# A nanobody notebook: the DUF192 domain-containing protein from *Solitalea*

Target, the DUF192 domain-containing protein: MIKNTAFYLLLATAVGITSCGGGSEAKKENIKSNEEITEIPEPKFLREGELSFIAKDGKELKKIDIEIADDQQQQEQGLMYRKSMADSQGMLFIFPDSDQRNFWMHNTFISLDIIYANEKNEIVKICKNAEPLNENQNLSSDKNAKYVIEVNGGFSDKYGLAEGDKISFKR

Starting nanobody, numbered sequentially along the chain: QVQLVESGGGLVQAEGSLRLSCLVSGDIFSDVILGWYRQAPGKQREFVARITSGDDTAYADSVRGRFTISKDNSKKTLYLQMGSLQPEDTAVYYCRLWLEDDYWGQGTQVTVSS

Backbone model:
Amino acid sequence: MIKNTAFYLLLATAVGITSCGGGSEAKKENIKSNEEITEIPEPKFLREGELSFIAKDGKELKKIDIEIADDQQQQEQGLMYRKSMADSQGMLFIFPDSDQRNFWMHNTFISLDIIYANEKNEIVKICKNAEPLNENQNLSSDKNAKYVIEVNGGFSDKYGLAEGDKISFKR
Amino acid sequence: QVQLVESGGGLVQAEGSLRLSCLVSGDIFSDVILGWYRQAPGKQREFVARITSGDDTAYADSVRGRFTISKDNSKKTLYLQMGSLQPEDTAVYYCRLWLEDDYWGQGTQVTVSS
């Protein structure tokens, strides 16, 4: 999600350096936060389109159903409060410009792969296995991205996705 | 029916090389994807490399530049040439064939000693 320091509580913001992924030290920080979260109603998945992950030669690697976050409010909420998501489901974030992106796992209970794609629909970065509720992870795109796809943690390995693969979507 | 049989694993010194092979038996489907995965002790199985029927390749960041995936369609064999091996590459390596159906080999052990 886009950085916005004024709306800290509702934002999914990633901050980071060179590497993606979760660390075991994040588990220690999050042990006591579980109970405050159970009071918020879980949003339901509402399909708004489909997205395919595609090898450079055009072979489809995996197709998913997507929700689309294409305004600031949707992008700030992201997949917050979701307790599960199917491997056939994800969220596509569409930004008006191509820029470096910082995502985070604020109020996000499930592990995610965060996939960054540029304006040419090329995957430029995959942050694998982002740790639930750990806001101190490095989840930066490092390169300009117009699109971000959030899917279950482990998704990218399961379907053999890598930088240089492409996305294709429709509403 | 499709069966995948890996071979070529073993013990090798750091900075050494190995070549893994995976023999694919049965009918070869057009538009299949072939790949290598690995599982180190105490870790989840992870992606290493894949090759499409059109010879498009992709690699995990940890192996890019050191490993090369290739195939020989006439021999129905998938290869992984592993160079500059490090102890962190120690794992059971699995051959995989997928598109609609998902097939795995039994695995071959690679151990890299320091």
């Amino acid at each position: 999600m886009i950085k916005n320091t004024a709306f800290y509580l509702l934002l999914a913001t990633a901050v980071g350096i060179t590497s993606c992924g979760g660390g075991s030290e994040a588990k220690k920080e999050n042990i006591k936060s579980n109970e405050e979260i159970t009071e918020i109603p879980e949003p339901k998945f509402l399909r708004e389109g489909e997205l395919s992950f595609i090898a450079k030669d055009g072979k489809e690697l995996k197709k998913i159903d997507i929700e689309i976050a294409d305004d600031q409010q949707q992008q700030e909420q992201g997949l917050m409060y979701r307790k599960s998501m199917a491997d056939s489901q994800g969220m596509l974030f569409i930004f008006p410009d191509s820029d470096q992106r910082n995502f985070w796992m604020h109020n996000t209970f499930i592990s995610l792969d965060i996939i960054y794609a540029n304006e040419k629909n090329e995957i430029v970065k995959i942050c694998k296995n982002a740790e639930p509720l750990n806001e101190n992870q490095n989840l930066s795109s490092d390169k300009n991205a117009k699109y971000v796809i959030e899917v279950n943690g482990g998704f990218s390995d399961k379907y053999g996705l890598a930088e240089g693969d492409k996305i294709s979507f429709k509403r | 029916q499709v069966q995948l049989v890996e071979s070529g694993g073993g013990l090798v010194q750091a900075e050494g090389s190995l070549r893994l092979s995976c023999l694919v038996s049965g009918d070869i489907f057009s538009d299949v994807i072939l790949g290598w995965y690995r599982q180190a002790p105490g870790k989840q199985r992870e992606f290493v490399a894949r090759i499409t029927s059109g010879d498009d390749t992709a690699y995990a960041d940890s192996v890019r530049g050191r490993f090369t995936i290739s195939k020989d369609n006439s021999k129905k064999t998938l290869y992984l040439q592993m160079g500059s091996l490090q102890p962190e590459d120690t794992a059971v390596y699995y051959c995989r064939l997928w598109l609609e159906d998902d097939y795995w080999g039994q695995g071959t052990q690679v151990t890299v000693s320091s």

The structures and binding effects in this document all come from computational prediction; none of them was measured.

## CDR2 beside D57

annotation // G54E/T57H // probably a worse binder. Both mutations sit in CDR2. In the parent sequence, G54 lightly touched the target's D57, and T57 made a similarly slight contact with the target's K56. E54 lost its contact, while H57 kept the slight one. Nearby, the binder's T52 stopped packing on D57 and its D56 lost a salt bridge with K56, though D56 gained a hydrogen bond to the backbone of D57. A likely factor is that glutamate brought negative charge towards an aspartate. The parent sequence stayed as it was.

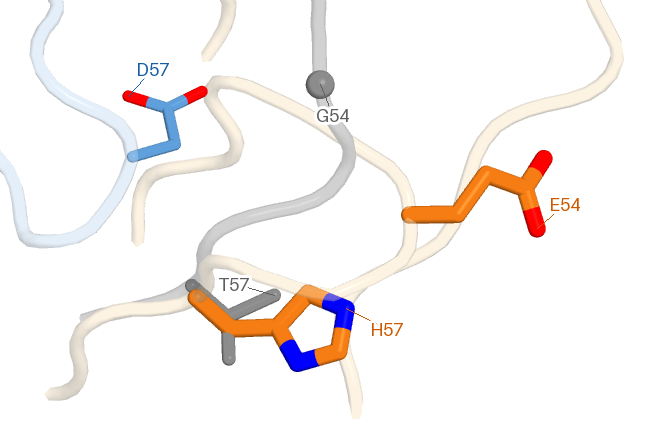
G54E and T57H in close-up near D57, with the old side chains in gray, the new ones in orange and the target in blue. Only one of the repeated predictions is pictured each time, with dashes for its possible hydrogen bonds; a bond that most other predictions lack is treated as absent in the text.

Taken alone, the G54A mutant may well bind the target as tightly as the parent sequence. The light touch of G54 on D57 became real packing by A54, with no other change of note. A methyl group is small and uncharged, so it probably fitted here without adding much. The mutation was not carried forward.

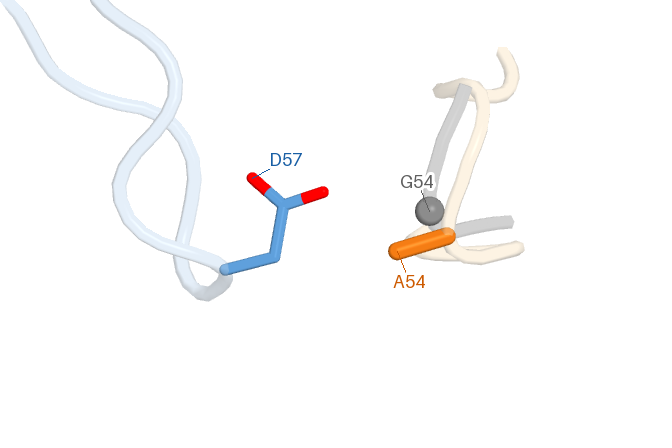
G54A in close-up, with D57 of the target.

## R50 and D31, near L61 and K59

In simulations of the complex with the target, the R50N/W98T mutant bound far less favorably than the parent sequence. R50, in CDR2, had packed on the target's L61, hydrogen-bonded to the backbone of G160 and formed a salt bridge with D165. W98, in CDR3, had only grazed Y159 and G160. The mutant was modelled in a different pose, where N50 hydrogen-bonded to E131 and to the backbone of P132, and T98 lightly touched N134. Asparagine is uncharged and cannot replace the salt bridge to D165, which may have helped to unseat the binder. The two mutations came together, so their shares are unknown. The parent sequence was kept.

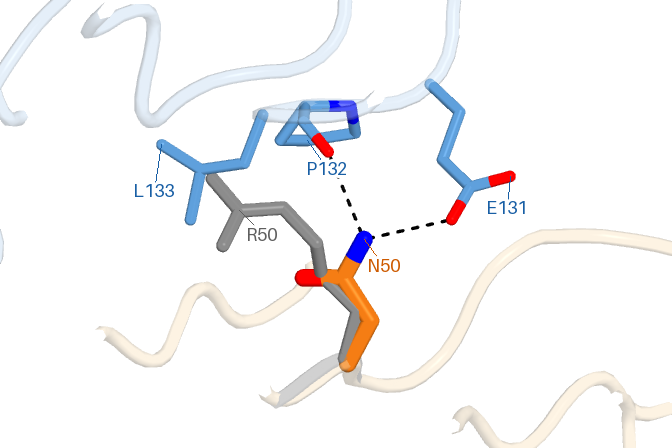
R50N in close-up, the old binder laid onto the new pose, with E131, P132 and L133.

Against the target, D31Q/I33V makes for a much worse binder, by prediction. Both residues are in CDR1. D31 had formed a salt bridge with the target's K59; Q31 kept only a hydrogen bond from its backbone. I33 had lightly touched L61, and V33 packed on both K59 and L61. Elsewhere, G54 gained a backbone hydrogen bond to D57, but R50 no longer packed on L61. The lost charge pairing with K59 is a plausible cause, since glutamine is neutral, though the pair does not isolate it. Neither mutation was retained.

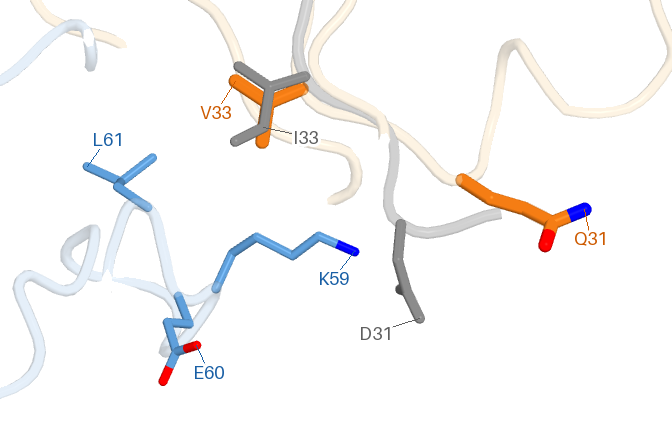
D31Q and I33V in close-up, with K59, E60 and L61.

In the R50N/D56I mutant, recognition of the target is predicted to be far poorer than in the parent sequence. R50 had its contacts with L61, G160 and D165. D56, also in CDR2, had packed on K56 and D57, hydrogen-bonded to the backbone of K56 and paired with that lysine's charge, while lying close to the like-charged D57 and D165. The model could not place this mutant reliably, so no new contacts can be described. Both replacements are uncharged, and lost charge pairing is a reasonable suspicion. The parent sequence remained in place.

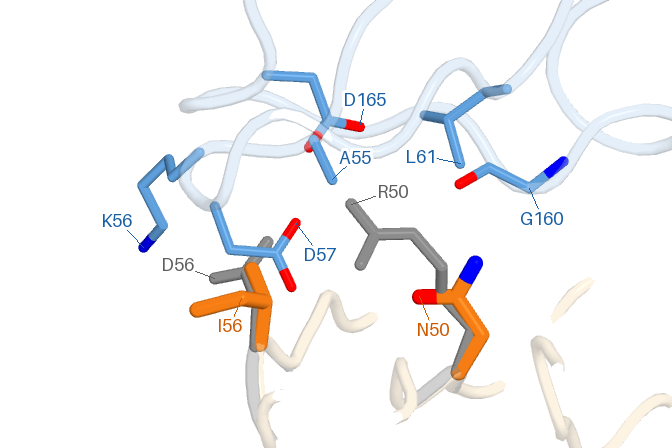
R50N and D56I in close-up, laid onto the earlier design's pose, with A55, K56, D57, L61, G160 and D165.

## CDR3 beside Y159 and G160

Flag on W98L: possible affinity gain. This single CDR3 mutation replaced a large aromatic side chain with a smaller aliphatic one. Before and after, residue 98 made only slight contact with the target's Y159 and G160. The one recorded change elsewhere was the loss of the salt bridge between the binder's D56 and the target's K56, which would not be expected to help. The contacts therefore leave the predicted gain unexplained. W98L was carried forward into a new parent sequence.

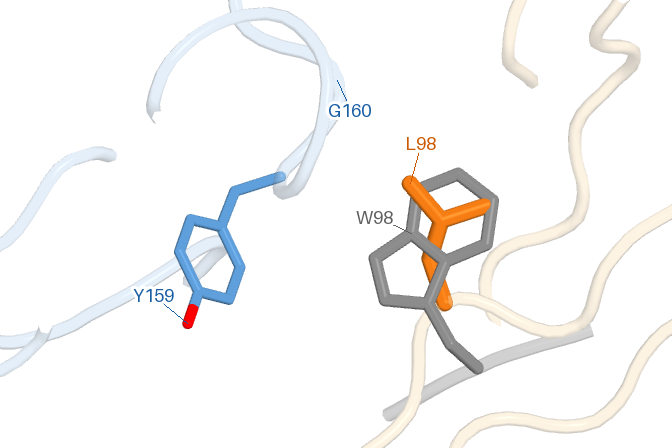
W98L in close-up, with Y159 and G160.

annotation // R50M/R96E // probably a far worse binder. R50 still held L61, the backbone of G160 and D165, while R96, in CDR3, hydrogen-bonded to the backbone of the target's K158. No dependable pose emerged for the mutant, so the fate of these contacts is unclear. Methionine can offer bulk but no charge for D165, a probable handicap; the contribution of R96E cannot be separated from it. The parent sequence, with L98, was unchanged.

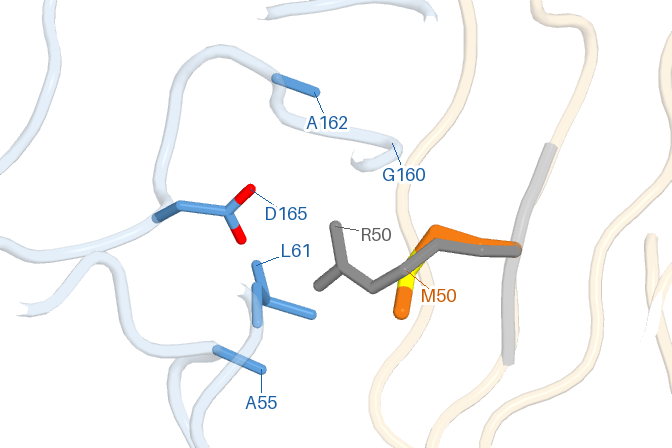
R50M in close-up, laid onto the earlier design's pose, with A55, L61, G160, A162 and D165.

## CDR2 again, and the far end of CDR3

Made together, R50V/D56N may well bind the target far less tightly than the parent sequence. R50 had the same three anchors as before. D56 packed on K56 and D57 and hydrogen-bonded to the backbone of K56, with D57 and D165 as like-charged neighbors. Again the model offered no trustworthy placement. Valine is shorter than arginine and uncharged, so it probably could not stand in for it, but the effect of D56N remains hidden. Neither mutation was adopted.

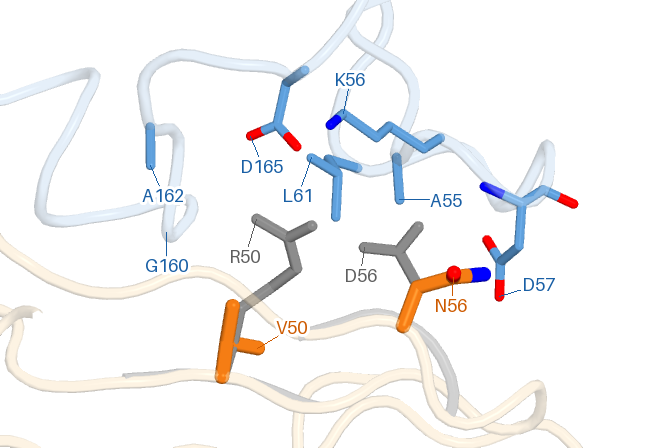
R50V and D56N in close-up, laid onto the earlier design's pose, with A55, K56, D57, L61, G160, A162 and D165.

In simulations of the complex, the R50I/G54Q mutant bound far less favorably than the parent sequence. I50 gave up the contacts with L61, G160 and D165 and instead packed on L133 and N134 in a different pose. G54 had lightly touched D57, whereas Q54 had no steady contact. Isoleucine's greasy side chain offers no charge to D165, a likely part of the problem. The parent sequence was retained.

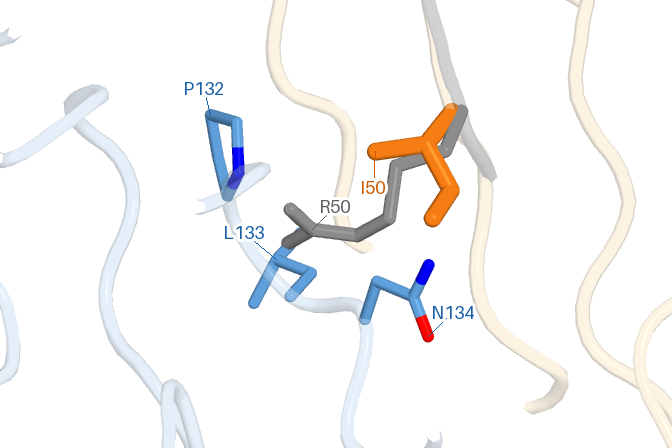
R50I in close-up, the old binder laid onto the new pose, with P132, L133 and N134.

Against the target, D101P makes for an unchanged binder, by prediction. D101 lies in CDR3 and had no steady contact with the target; P101 had none either. That fits a position with little direct role at the interface. The mutation was not carried forward at this point.

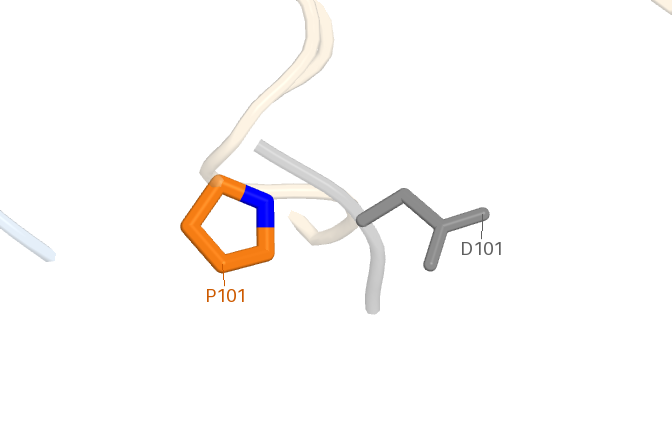
D101P in close-up, the old binder laid onto the new pose, with no target residue close enough to be drawn.

## D56 and I33, around K56 and K59

In the D55F/D56Y mutant, recognition of the target is predicted to be far poorer than in the parent sequence. D55 had lightly touched D57, and F55 had no steady contact. Y56 still packed on K56 and D57 but lost D56's hydrogen bond to the backbone of K56. I33 now packed on K59, while T52 lost its packing there and S53 its hydrogen bond to the same lysine. Two bulky aromatics may have disturbed CDR2, though neither was tested alone. The parent sequence stood.

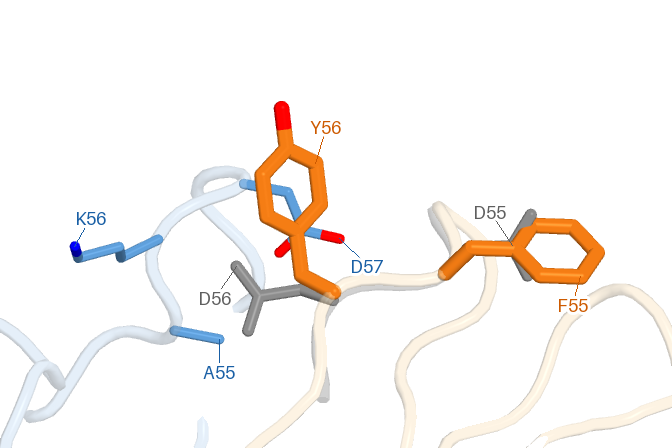
D55F and D56Y in close-up, with A55, K56 and D57.

Flag on I33V/L98F: possible large affinity loss. I33's slight contact with L61 gave way to packing by V33 on K59. In CDR3, F98 packed on Y159, where L98 had only brushed Y159 and G160. R50 lost its packing on L61, and S53 its hydrogen bond to K59. More aromatic contact at residue 98 evidently did not ensure a better prediction, but the paired mutations leave the cause open. Neither was kept.

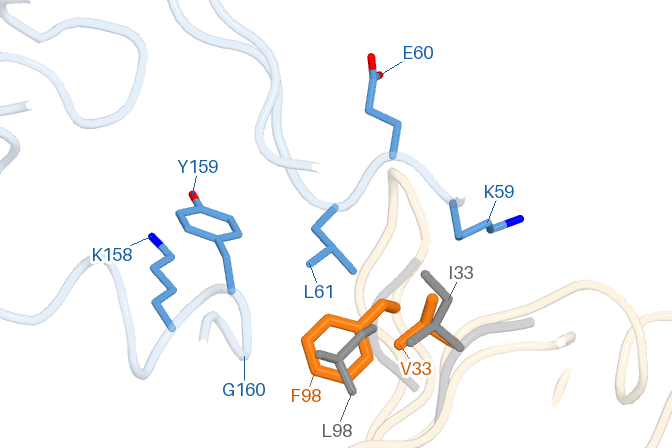
I33V and L98F in close-up, with K59, E60, L61, K158, Y159 and G160.

annotation // I33D/D56W // probably a far worse binder. D33 packed on K59 and formed a salt bridge with it, whereas I33 had lightly touched L61. W56 kept the packing on K56 and D57 but not the hydrogen bond to K56's backbone, and T52 no longer packed on D57. The new charge pairing did not rescue the mutant; tryptophan's bulk may have been a burden, but the contacts do not settle it. The parent sequence was unchanged.

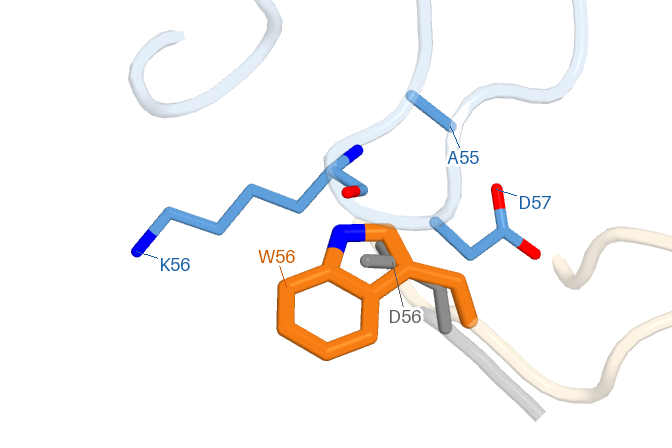
D56W in close-up, with A55, K56 and D57.

Made together, D56A/L99D may well bind the target more tightly than the parent sequence. A56 kept packing on D57 but lost the contacts with K56. L99, in CDR3, had no steady contact, and neither did D99. I33 gained packing on K59, G54 a backbone hydrogen bond to D57, and the framework residue R64 a salt bridge with the target's E163. T52 lost its packing on D57, and S53 its hydrogen bond to K59. Removing a negative charge near D57 and D165 with a small side chain may have helped, though L99D could also have contributed. Both mutations were carried forward.

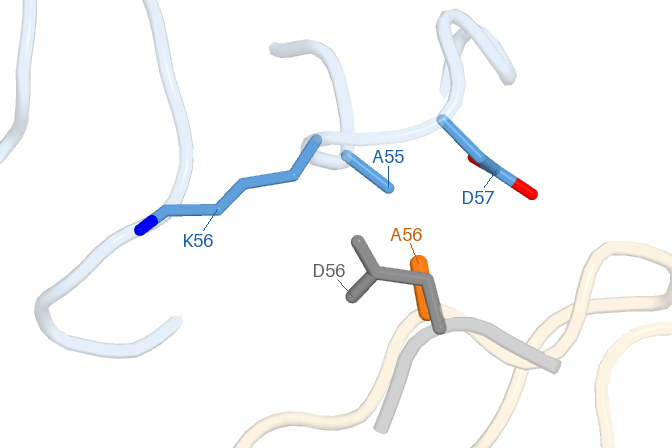
D56A in close-up, with A55, K56 and D57.

In simulations of the complex, the R50M/A56R mutant bound far less favorably than the new parent sequence. R50 had packed on L61 and G160, hydrogen-bonded to G160's backbone and paired with D165; A56 had packed on D57. The model found no reliable pose. Losing the positive charge opposite D165 is again a plausible cause, with A56R's share unknown. The parent sequence kept R50 and A56.

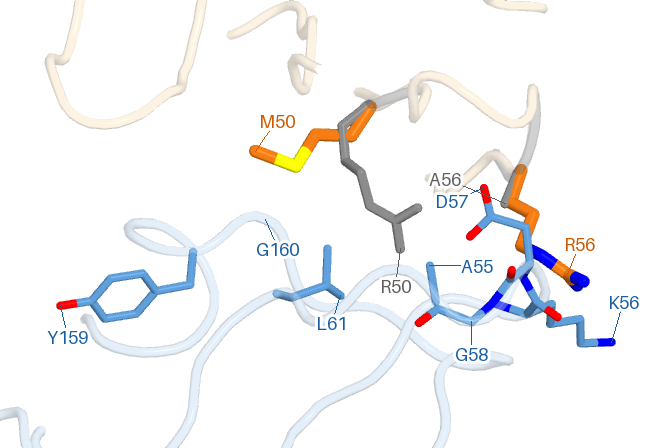
R50M and A56R in close-up, laid onto the earlier design's pose, with A55, K56, D57, G58, L61, Y159 and G160.

## The end of CDR2, and T52

Against the target, A58G/D101P makes for a better binder, by prediction. A58, in CDR2, had lightly touched A162 and D165; G58 touched only A162. Residue 101 remained without steady contact. R64 added packing on E163, while R50 lost its packing on L61. Glycine's smaller size may have eased the fit, and D101P alone had looked neutral in an earlier parent sequence, but the pair does not prove which mutation mattered. Both were carried forward.

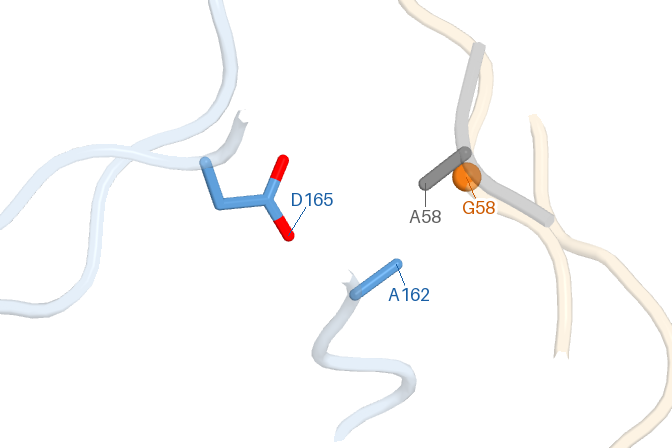
A58G in close-up, with A162 and D165.

In the R50D/T52K mutant, recognition of the target is predicted to be far poorer than in the parent sequence. R50 had held G160 and D165, while T52 had hydrogen-bonded to D57 and packed on K59. The mutant took a different pose: D50 paired with R171 but lay near the like-charged E48 and D70, and K52 packed on E48 and Q74, with a salt bridge to E48 and hydrogen bonds to Q74 and the backbone of I68. At the original site, aspartate would have faced D165 with like charge, a probable reason for leaving it. Neither mutation was kept.

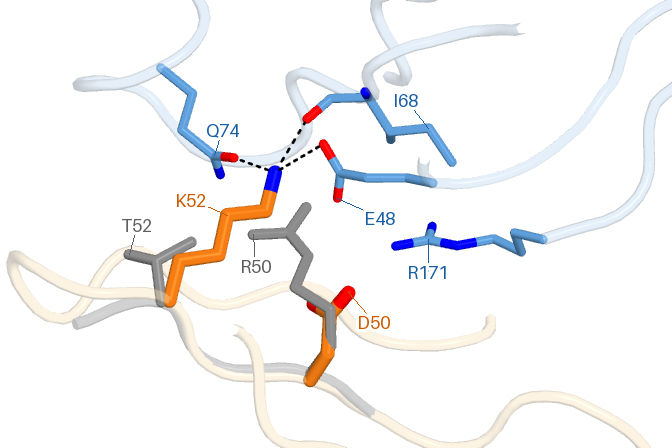
R50D and T52K in close-up, the old binder laid onto the new pose, with E48, I68, Q74 and R171.

## The final sequence

The last parent sequence was the overall best, predicted to bind far better than the start. It carries D56A, A58G, W98L, L99D and D101P.

Final nanobody: QVQLVESGGGLVQAEGSLRLSCLVSGDIFSDVILGWYRQAPGKQREFVARITSGDATGYADSVRGRFTISKDNSKKTLYLQMGSLQPEDTAVYYCRLLDEPDYWGQGTQVTVSS

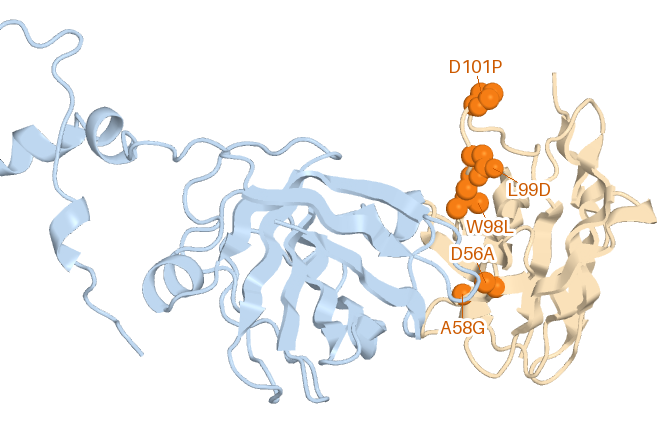
The whole final complex, with the target in pale blue, the binder in pale orange and the side chains that differ from the start as orange spheres.

## What this target wants from a binder

The predictions favor arginine at position 50, where its positive charge meets D165 and its side chain reaches the backbone of G160. Asparagine, methionine, valine, isoleucine and aspartate all fared far worse there, though always alongside another mutation.

Around K59, an acid at position 31 and a hydrophobic residue at 33 look worth keeping. Close to D57, T52 supplies a hydrogen bond, and position 54 seems to suit a small, uncharged residue: alanine was neutral, while glutamate and glutamine appeared only in losing pairs. At 56, small alanine is favored over the larger or polar replacements tried, with the caution that every test there was paired. Glycine at 58 is promising but not isolated.

In CDR3, leucine at 98 has the clearest support, having been tested alone, even though its contacts do not explain the gain. R96 merits keeping for its hydrogen bond to K158's backbone, and proline at 101 appears tolerated. On the framework, Y37 and F47 hold D157, and R64 offers positive charge to E163. Above all, the predictions advise against giving up the positive charge at position 50 or crowding CDR2 with bulky aromatics.